A binder to this site on a bacterial DNA polymerase beta domain protein faced a mixed chemical problem. Hydrophobic side chains on helices and strands lay among several carboxylates and a loop bearing an arginine, so covering the nonpolar surface also meant accommodating the charges around it. All structures and changes in binding described here were a computational model's predictions, not experimental observations.

The target sequence was: MLTQEQILSLLRRNKAYLCHEYGVKTIGIFGSYAKGCATEESDVDVLVEFERPIGFRFVEFAEYLEKLLGRHVDVLTPAGVQGIRMAAVAMDIAGSVVCV

The starting binder, a nanobody of 123 residues, was: QVQLVESGGGLVQAGGSLRLSCTASGRTDSLKKMAWFRQAPGKERDRVSAIGLEYGRTWYHDSVKGRFTISRDNAKNTVYLQMNSLKPEDTAVYYCAAKDFDGGSDASAYDYWGQGTQVTVSS

Predicted starting complex, target first:
Amino acid sequence: MLTQEQILSLLRRNKAYLCHEYGVKTIGIFGSYAKGCATEESDVDVLVEFERPIGFRFVEFAEYLEKLLGRHVDVLTPAGVQGIRMAAVAMDIAGSVVCV
Amino acid sequence: QVQLVESGGGLVQAGGSLRLSCTASGRTDSLKKMAWFRQAPGKERDRVSAIGLEYGRTWYHDSVKGRFTISRDNAKNTVYLQMNSLKPEDTAVYYCAAKDFDGGSDASAYDYWGQGTQVTVSS
Repeated sequence: MLTQEQILSLLRRNKAYLCHEYGVKTIGIFGSYAKGCATEESDVDVLVEFERPIGFRFVEFAEYLEKLLGRHVDVLTPAGVQGIRMAAVAMDIAGSVVCV
Repeated sequence: QVQLVESGGGLVQAGGSLRLSCTASGRTDSLKKMAWFRQAPGKERDRVSAIGLEYGRTWYHDSVKGRFTISRDNAKNTVYLQMNSLKPEDTAVYYCAAKDFDGGSDASAYDYWGQGTQVTVSS
């Protein structure tokens, strides 16, 4: 139902709002949608850098993206990537990111 | 390493309830997501439910929504799956899985796995 191009278009059209309301600095997708192997059950995986930590608004942000995209959304930050113990996993994420 | 140990499986009549537990031990401070998968004989592992460990966001497969609840005890590195209104089609080996990041929904995205616990629902 949802395609990579539709996801990128929705995020691109809403980027100004995300920047102003949530302090988003950069946003991209990774995982199955970025790699072109998503299924109807796949989450949309987003990598988001914020200008500053958003604290309790993190859940609100994730829910906003879920309403926008019509799919469950997982949000990863650069700090989260740095916490990944398996370097191959972190490199795969970094290599697959499609930025908006 | 991270070790995951499941418990709470068993035999139950349709309409009954079970509560599964999964306790993580070892170097657990990097874990960001835990999930329950299930596998019936001859089938692939399917994701049943997942929970993010930082903010507690949850996901449920449509076949279990309203019947199953995933939760966690932050102090004990333990995740629970409360299974109510069980049906024969819920019969499977249930596996706990964990990973170091939010993202990836397939079983292949999970790095750490438990041994599995059998759940059998009789009609």

Residues were numbered sequentially along each chain, without an antibody numbering scheme. Every substitution was made in the binder, and each candidate was compared with the parent sequence, the best design up to that point.

The first candidate, R27Q+G103S, was expected to reduce affinity sharply, and gave no reliable pose. In the parent, CDR1 residue R27 had hydrogen-bonded through its backbone to target R85, while CDR3 residue G103 grazed target F30, D45 and D74. A serine may have crowded that turn, although the two changes could not be separated.

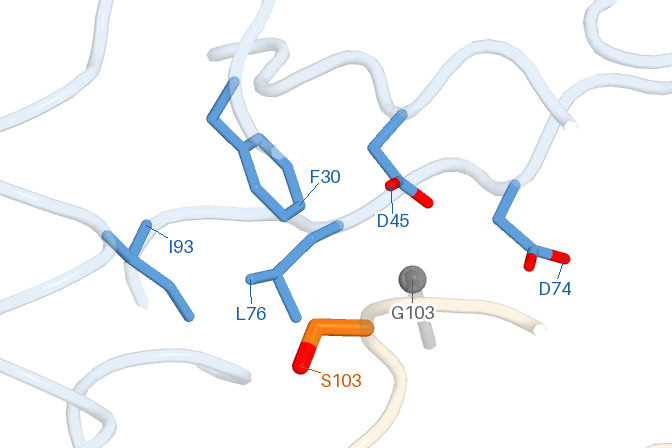
G103S beside target F30, D45, D74, L76 and I93, with the old side chain in gray, the new one in orange and target residues in blue. Only one of the repeated predictions is pictured each time, with dashes for its possible hydrogen bonds; a bond that most other predictions lack is treated as absent in the text.

S30N, in CDR1, was expected to enhance affinity. The serine had hydrogen-bonded to target R85; the asparagine instead packed against that arginine and hydrogen-bonded to the backbone of target G83. Binder D100 also gained packing against R85. The longer amide probably reached the target loop more effectively, and S30N entered the parent sequence.

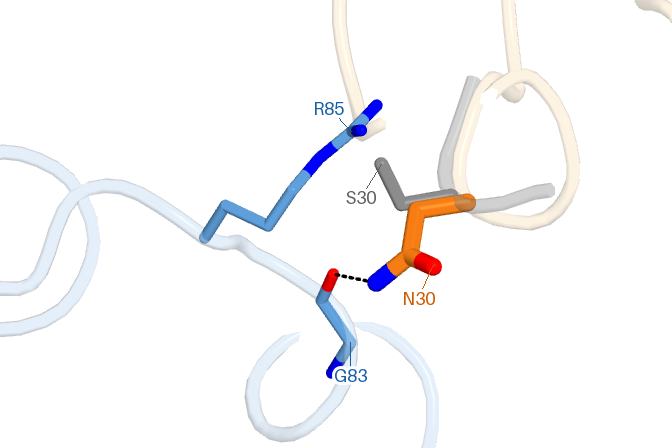
S30N with target G83 and R85.

For L31F+Y112L, a reduction in affinity was predicted. CDR1 position 31 only brushed target R85 with either side chain, but leucine at CDR3 position 112 gave up the tyrosine's packing on that residue. Binder R27 and N30 also lost their hold on the same loop. An aromatic ring stacks well against arginine, so its removal may have contributed.

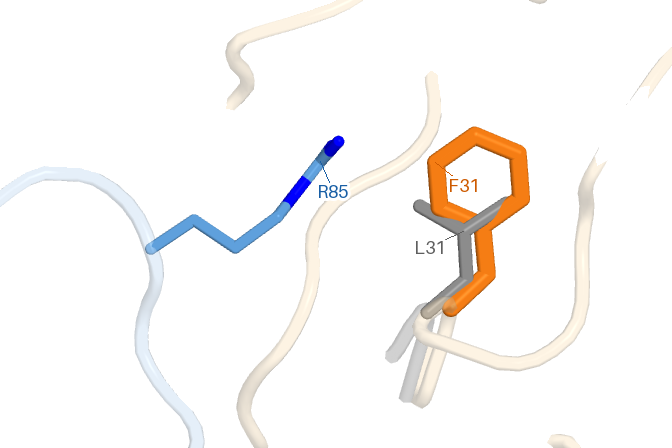
L31F near target R85.

R57P, in CDR2, was expected to reduce affinity greatly. The arginine had packed on target V59 and A62, formed a salt bridge with E66 and hydrogen-bonded to the V73 backbone. Proline offered neither the reach nor the charge for this, and no dependable pose emerged.

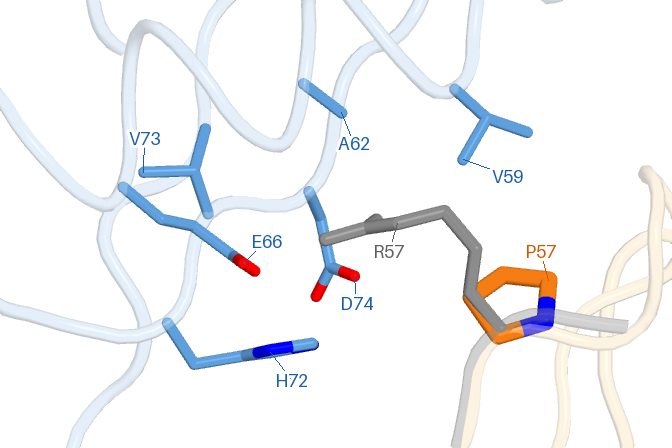
R57P, laid onto the earlier design's pose, with target V59, A62, E66 and V73.

The CDR3 pair D100V+G104Y brought a large predicted loss of affinity and could not be placed with confidence. D100 had packed on target I84 and R85, engaging the latter through a salt bridge and a hydrogen bond to its backbone, while the G104 backbone had bonded to target D45. Valine removed the complementary charge and tyrosine added considerable bulk; either could have been responsible.

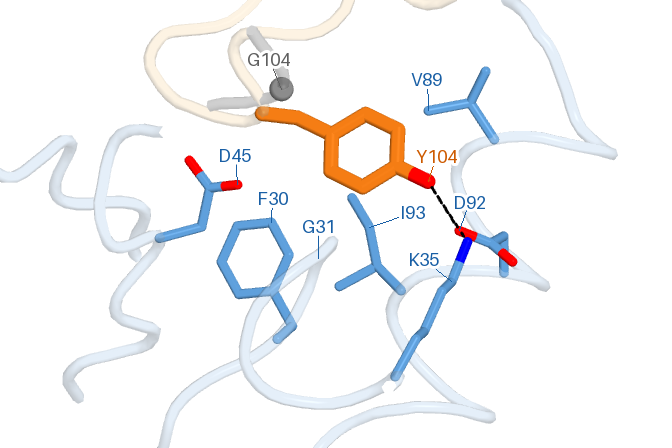
G104Y among target F30, G31, D45, V89, D92 and I93.

R57K+D102E conserved both charges and was expected to reduce affinity. Lysine retained the arginine's contacts with target A62, E66 and V73, but not its packing on V59. In CDR3, glutamate remained near the like charge of target D74, as aspartate had been, and binder S105 lost its hydrogen bond to the target D43 backbone. The preserved salt bridge may explain why the cost was smaller than with proline.

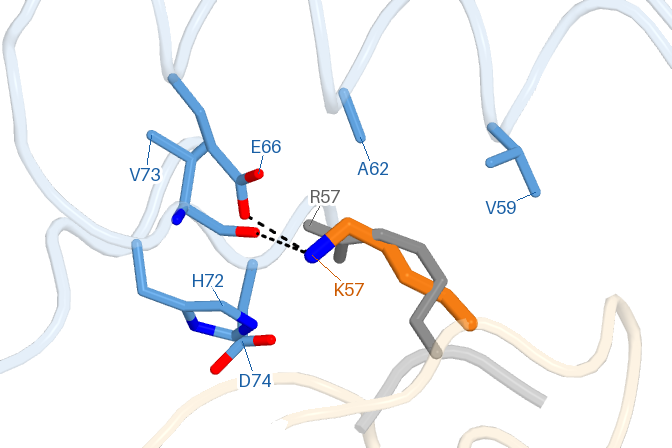
R57K with target V59, A62, E66 and V73.

Lower affinity was predicted for Y55M+T58S in CDR2. Methionine packed on target F58 and V59 as tyrosine had, binder position 58 still scarcely met target H72, and binder F101 gained packing on target F30. The contacts did not explain the decline.

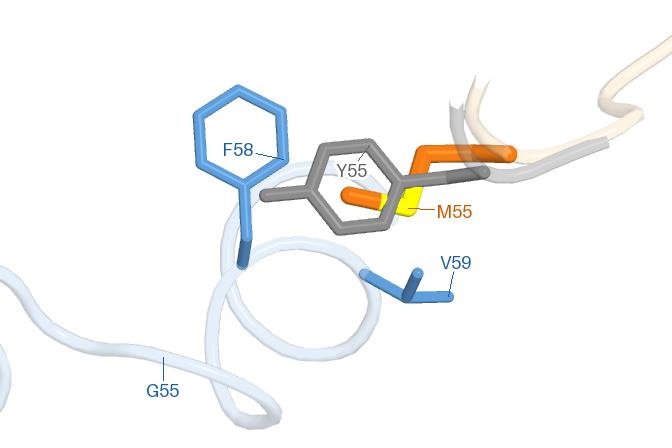
Y55M against target G55, F58 and V59.

On its own, R57L was expected to reduce affinity severely, and left the pose uncertain. Leucine might have suited target V59 and A62, but could not reproduce the arginine's polar bonds to E66 and V73. Hydrophobicity alone therefore seemed insufficient here.

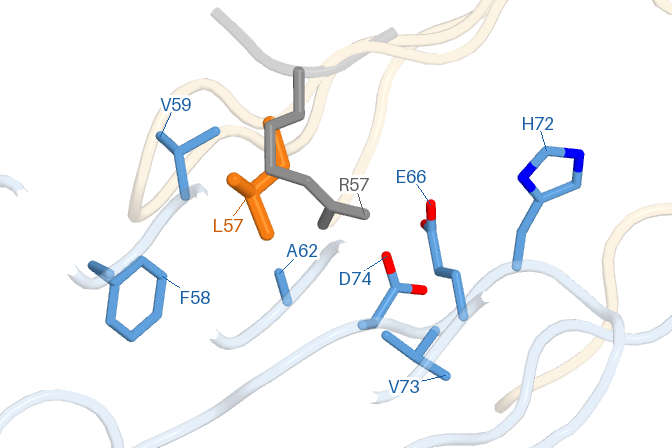
R57L near target V59, A62, E66 and V73.

With N30D+G104F, the expected reduction in affinity was large. Phenylalanine kept the glycine's backbone bond to target D45 and added packing on target F30, G31, V89, D92 and I93. Aspartate, however, made none of the asparagine's contacts with target G83 and R85. Binder R27 lost its bond to R85, D100 its salt bridge, and F101 its packing on target L76. The ring may have displaced its neighbours, or the aspartate, lacking the amide's hydrogen-bond donor, may have released the loop.

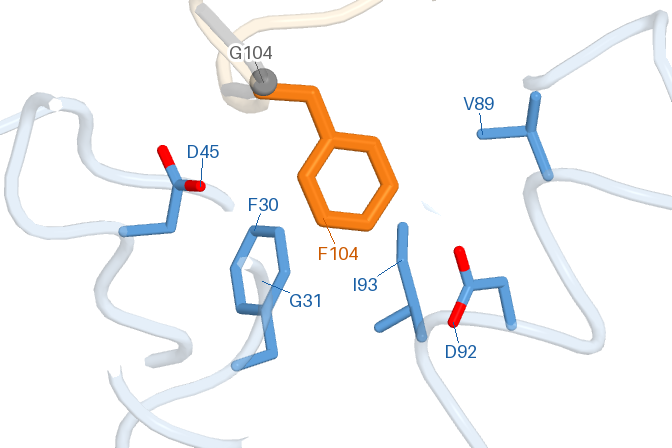
G104F with target F30, G31, D45, V89, D92 and I93.

F101L, in CDR3, was predicted to weaken binding greatly, with no trustworthy pose. The phenylalanine had lain against target L76, I84, V89 and I93. Since leucine is also hydrophobic, the result suggested that this patch required the size or flat shape of the ring.

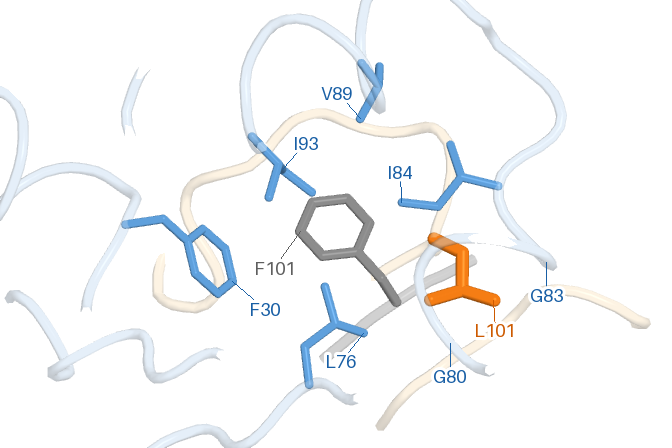
F101L among target L76, I84, V89 and I93.

A steep fall in affinity was expected from D102L+G103D, for which the binding mode was unresolved. Leucine removed the acid near target D74, but replacing the adjacent glycine put a new one at a position bordering both D45 and D74. Repulsion or lost backbone flexibility could have outweighed any relief.

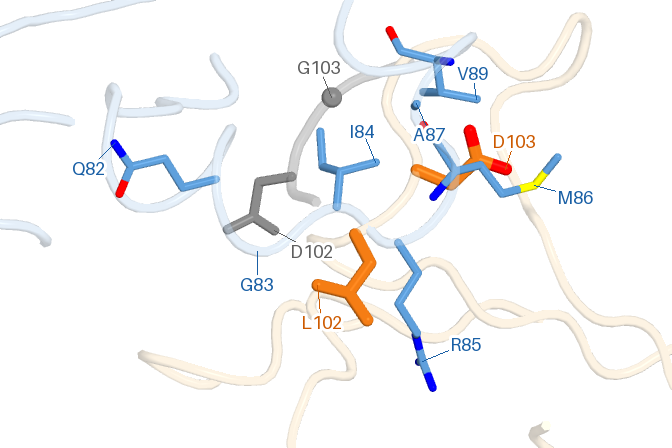
D102L+G103D, laid onto the earlier design's pose, with target G83, I84, R85, M86 and V89.

F101I+S105R was expected to reduce affinity drastically and yielded no credible complex. Isoleucine took the ring away from the target's hydrophobic patch, while arginine replaced a small CDR3 serine that had bonded to the target D43 backbone. The leucine result suggested that losing the ring could have sufficed.

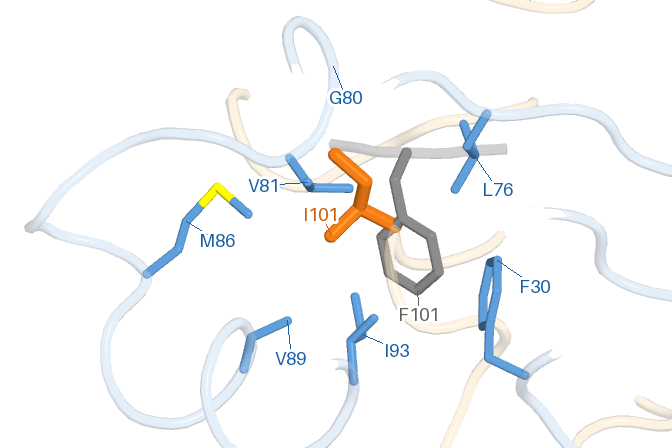
F101I with target F30, L76, V89 and I93.

The candidate D102H+S105R carried a heavy predicted penalty in affinity, and its pose was unreliable. Removing the acid near target D74 and adding a cation near D43 would ordinarily suit an acidic surface. The serine's backbone contact or the shape of CDR3 may have mattered more, but neither substitution was tested alone.

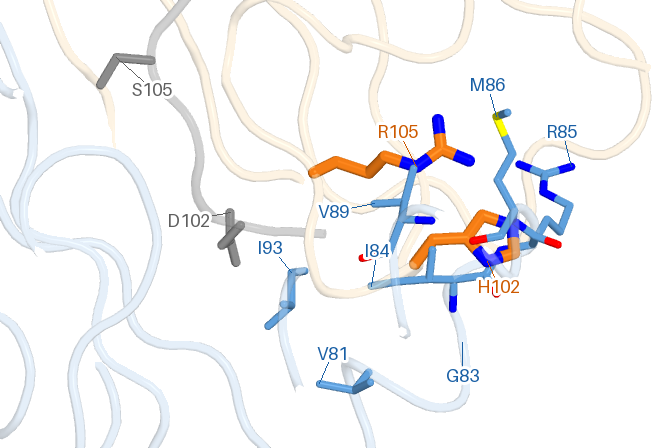
D102H+S105R, laid onto the earlier design's pose, with target I84, R85, M86, V89 and I93.

R57H+T58V was expected to reduce affinity by a wide margin, without a well-defined pose. The threonine had made only marginal contact with target H72, so the likelier cause was histidine, which is shorter than arginine, usually neutral and less able to span target E66 and V73.

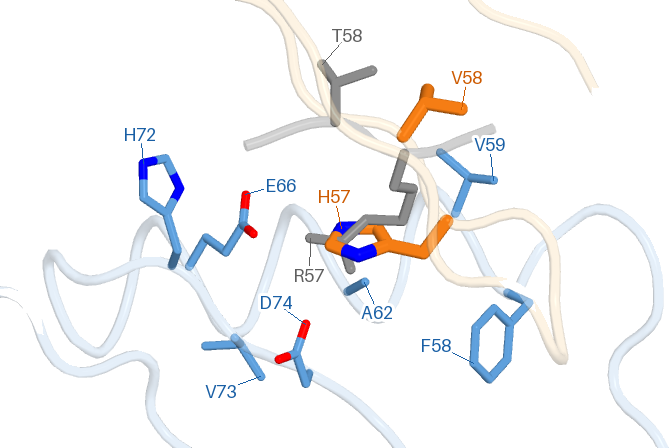
R57H+T58V with target E66, H72 and V73.

For G104I+D111Y in CDR3, the expectation was enhanced affinity. Isoleucine preserved the backbone bond to target D45 and added packing on target F30 and I93. Tyrosine packed on target M86, as aspartate had, and plausibly made a better partner for its nonpolar side chain. The gain came although binder R27 and N30 lost their hydrogen bonds to the target loop and D100 its packing on target I84. Neither substitution could be credited alone, and both joined S30N in the parent sequence.

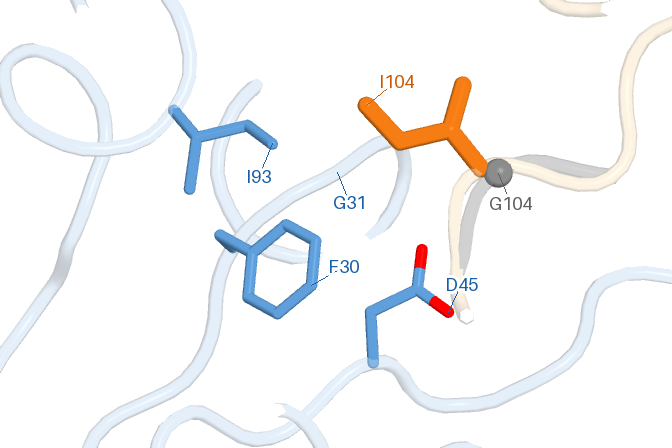
G104I with target F30, G31, D45 and I93.

I104G+Y111L was expected to reduce affinity substantially. Glycine kept the bond to target D45 but surrendered the packing on F30 and I93, while leucine still touched target M86 and binder R27 regained its bond to R85. This was consistent with a benefit from the isoleucine, the tyrosine ring or both.

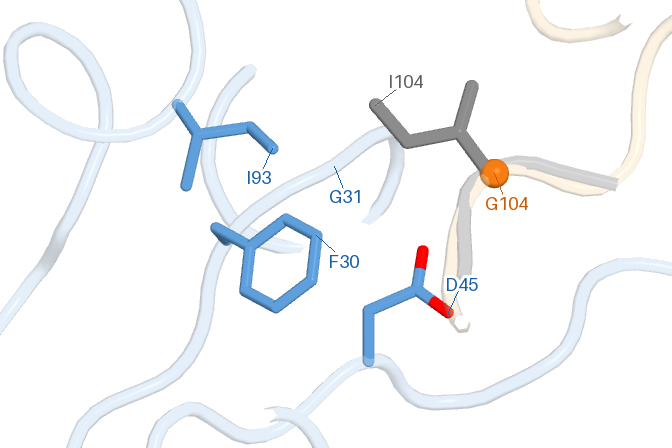
I104G with target F30, G31, D45 and I93.

Introduced into the updated parent, F101L was predicted to cause a large loss of affinity, again without a secure pose. The phenylalanine had packed on target I84, V89 and I93, and the nearby binder I104 apparently could not compensate for its removal.

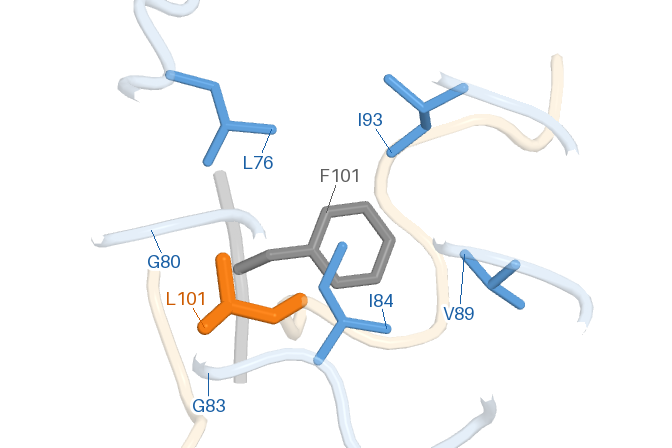
F101L with target L76, I84, V89 and I93.

The best design overall was thus S30N+G104I+D111Y. Its predicted affinity was far higher than that of the starting nanobody, although confidence in the modelled interface was only moderate.

Its sequence was: QVQLVESGGGLVQAGGSLRLSCTASGRTDNLKKMAWFRQAPGKERDRVSAIGLEYGRTWYHDSVKGRFTISRDNAKNTVYLQMNSLKPEDTAVYYCAAKDFDGISDASAYYYWGQGTQVTVSS

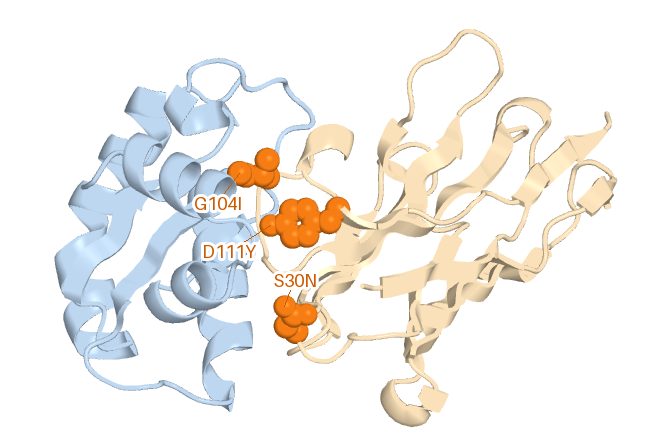
The final complex, with the target in pale blue, the binder in pale orange and side chains that differ from the start as orange spheres.

Taken together, the predictions favored a binder anchored by phenylalanine at 101, against target I84, V89 and I93, and by arginine at 57, combining packing on target V59 and A62 with polar bonds to E66 and V73. They also favored the pairing of isoleucine at 104, against target F30 and I93, with tyrosine at 111, against M86. Asparagine was preferred to serine at 30, although its contacts did not persist in the final model. Around these positions, binder Y55 and W59 covered target F58, V59 and H72, binder K33 and R47 paired with target D74 and D43, and binder D100 bonded to the R85 backbone.

The predictions argued most directly against aliphatic replacements for F101 and short, uncharged residues at 57. More tentatively, since the evidence came from paired substitutions, they disfavored aromatic bulk at 104, removal of Y112, and changes to D100, D102, G103 or S105, even where the charges appeared to suit the target better.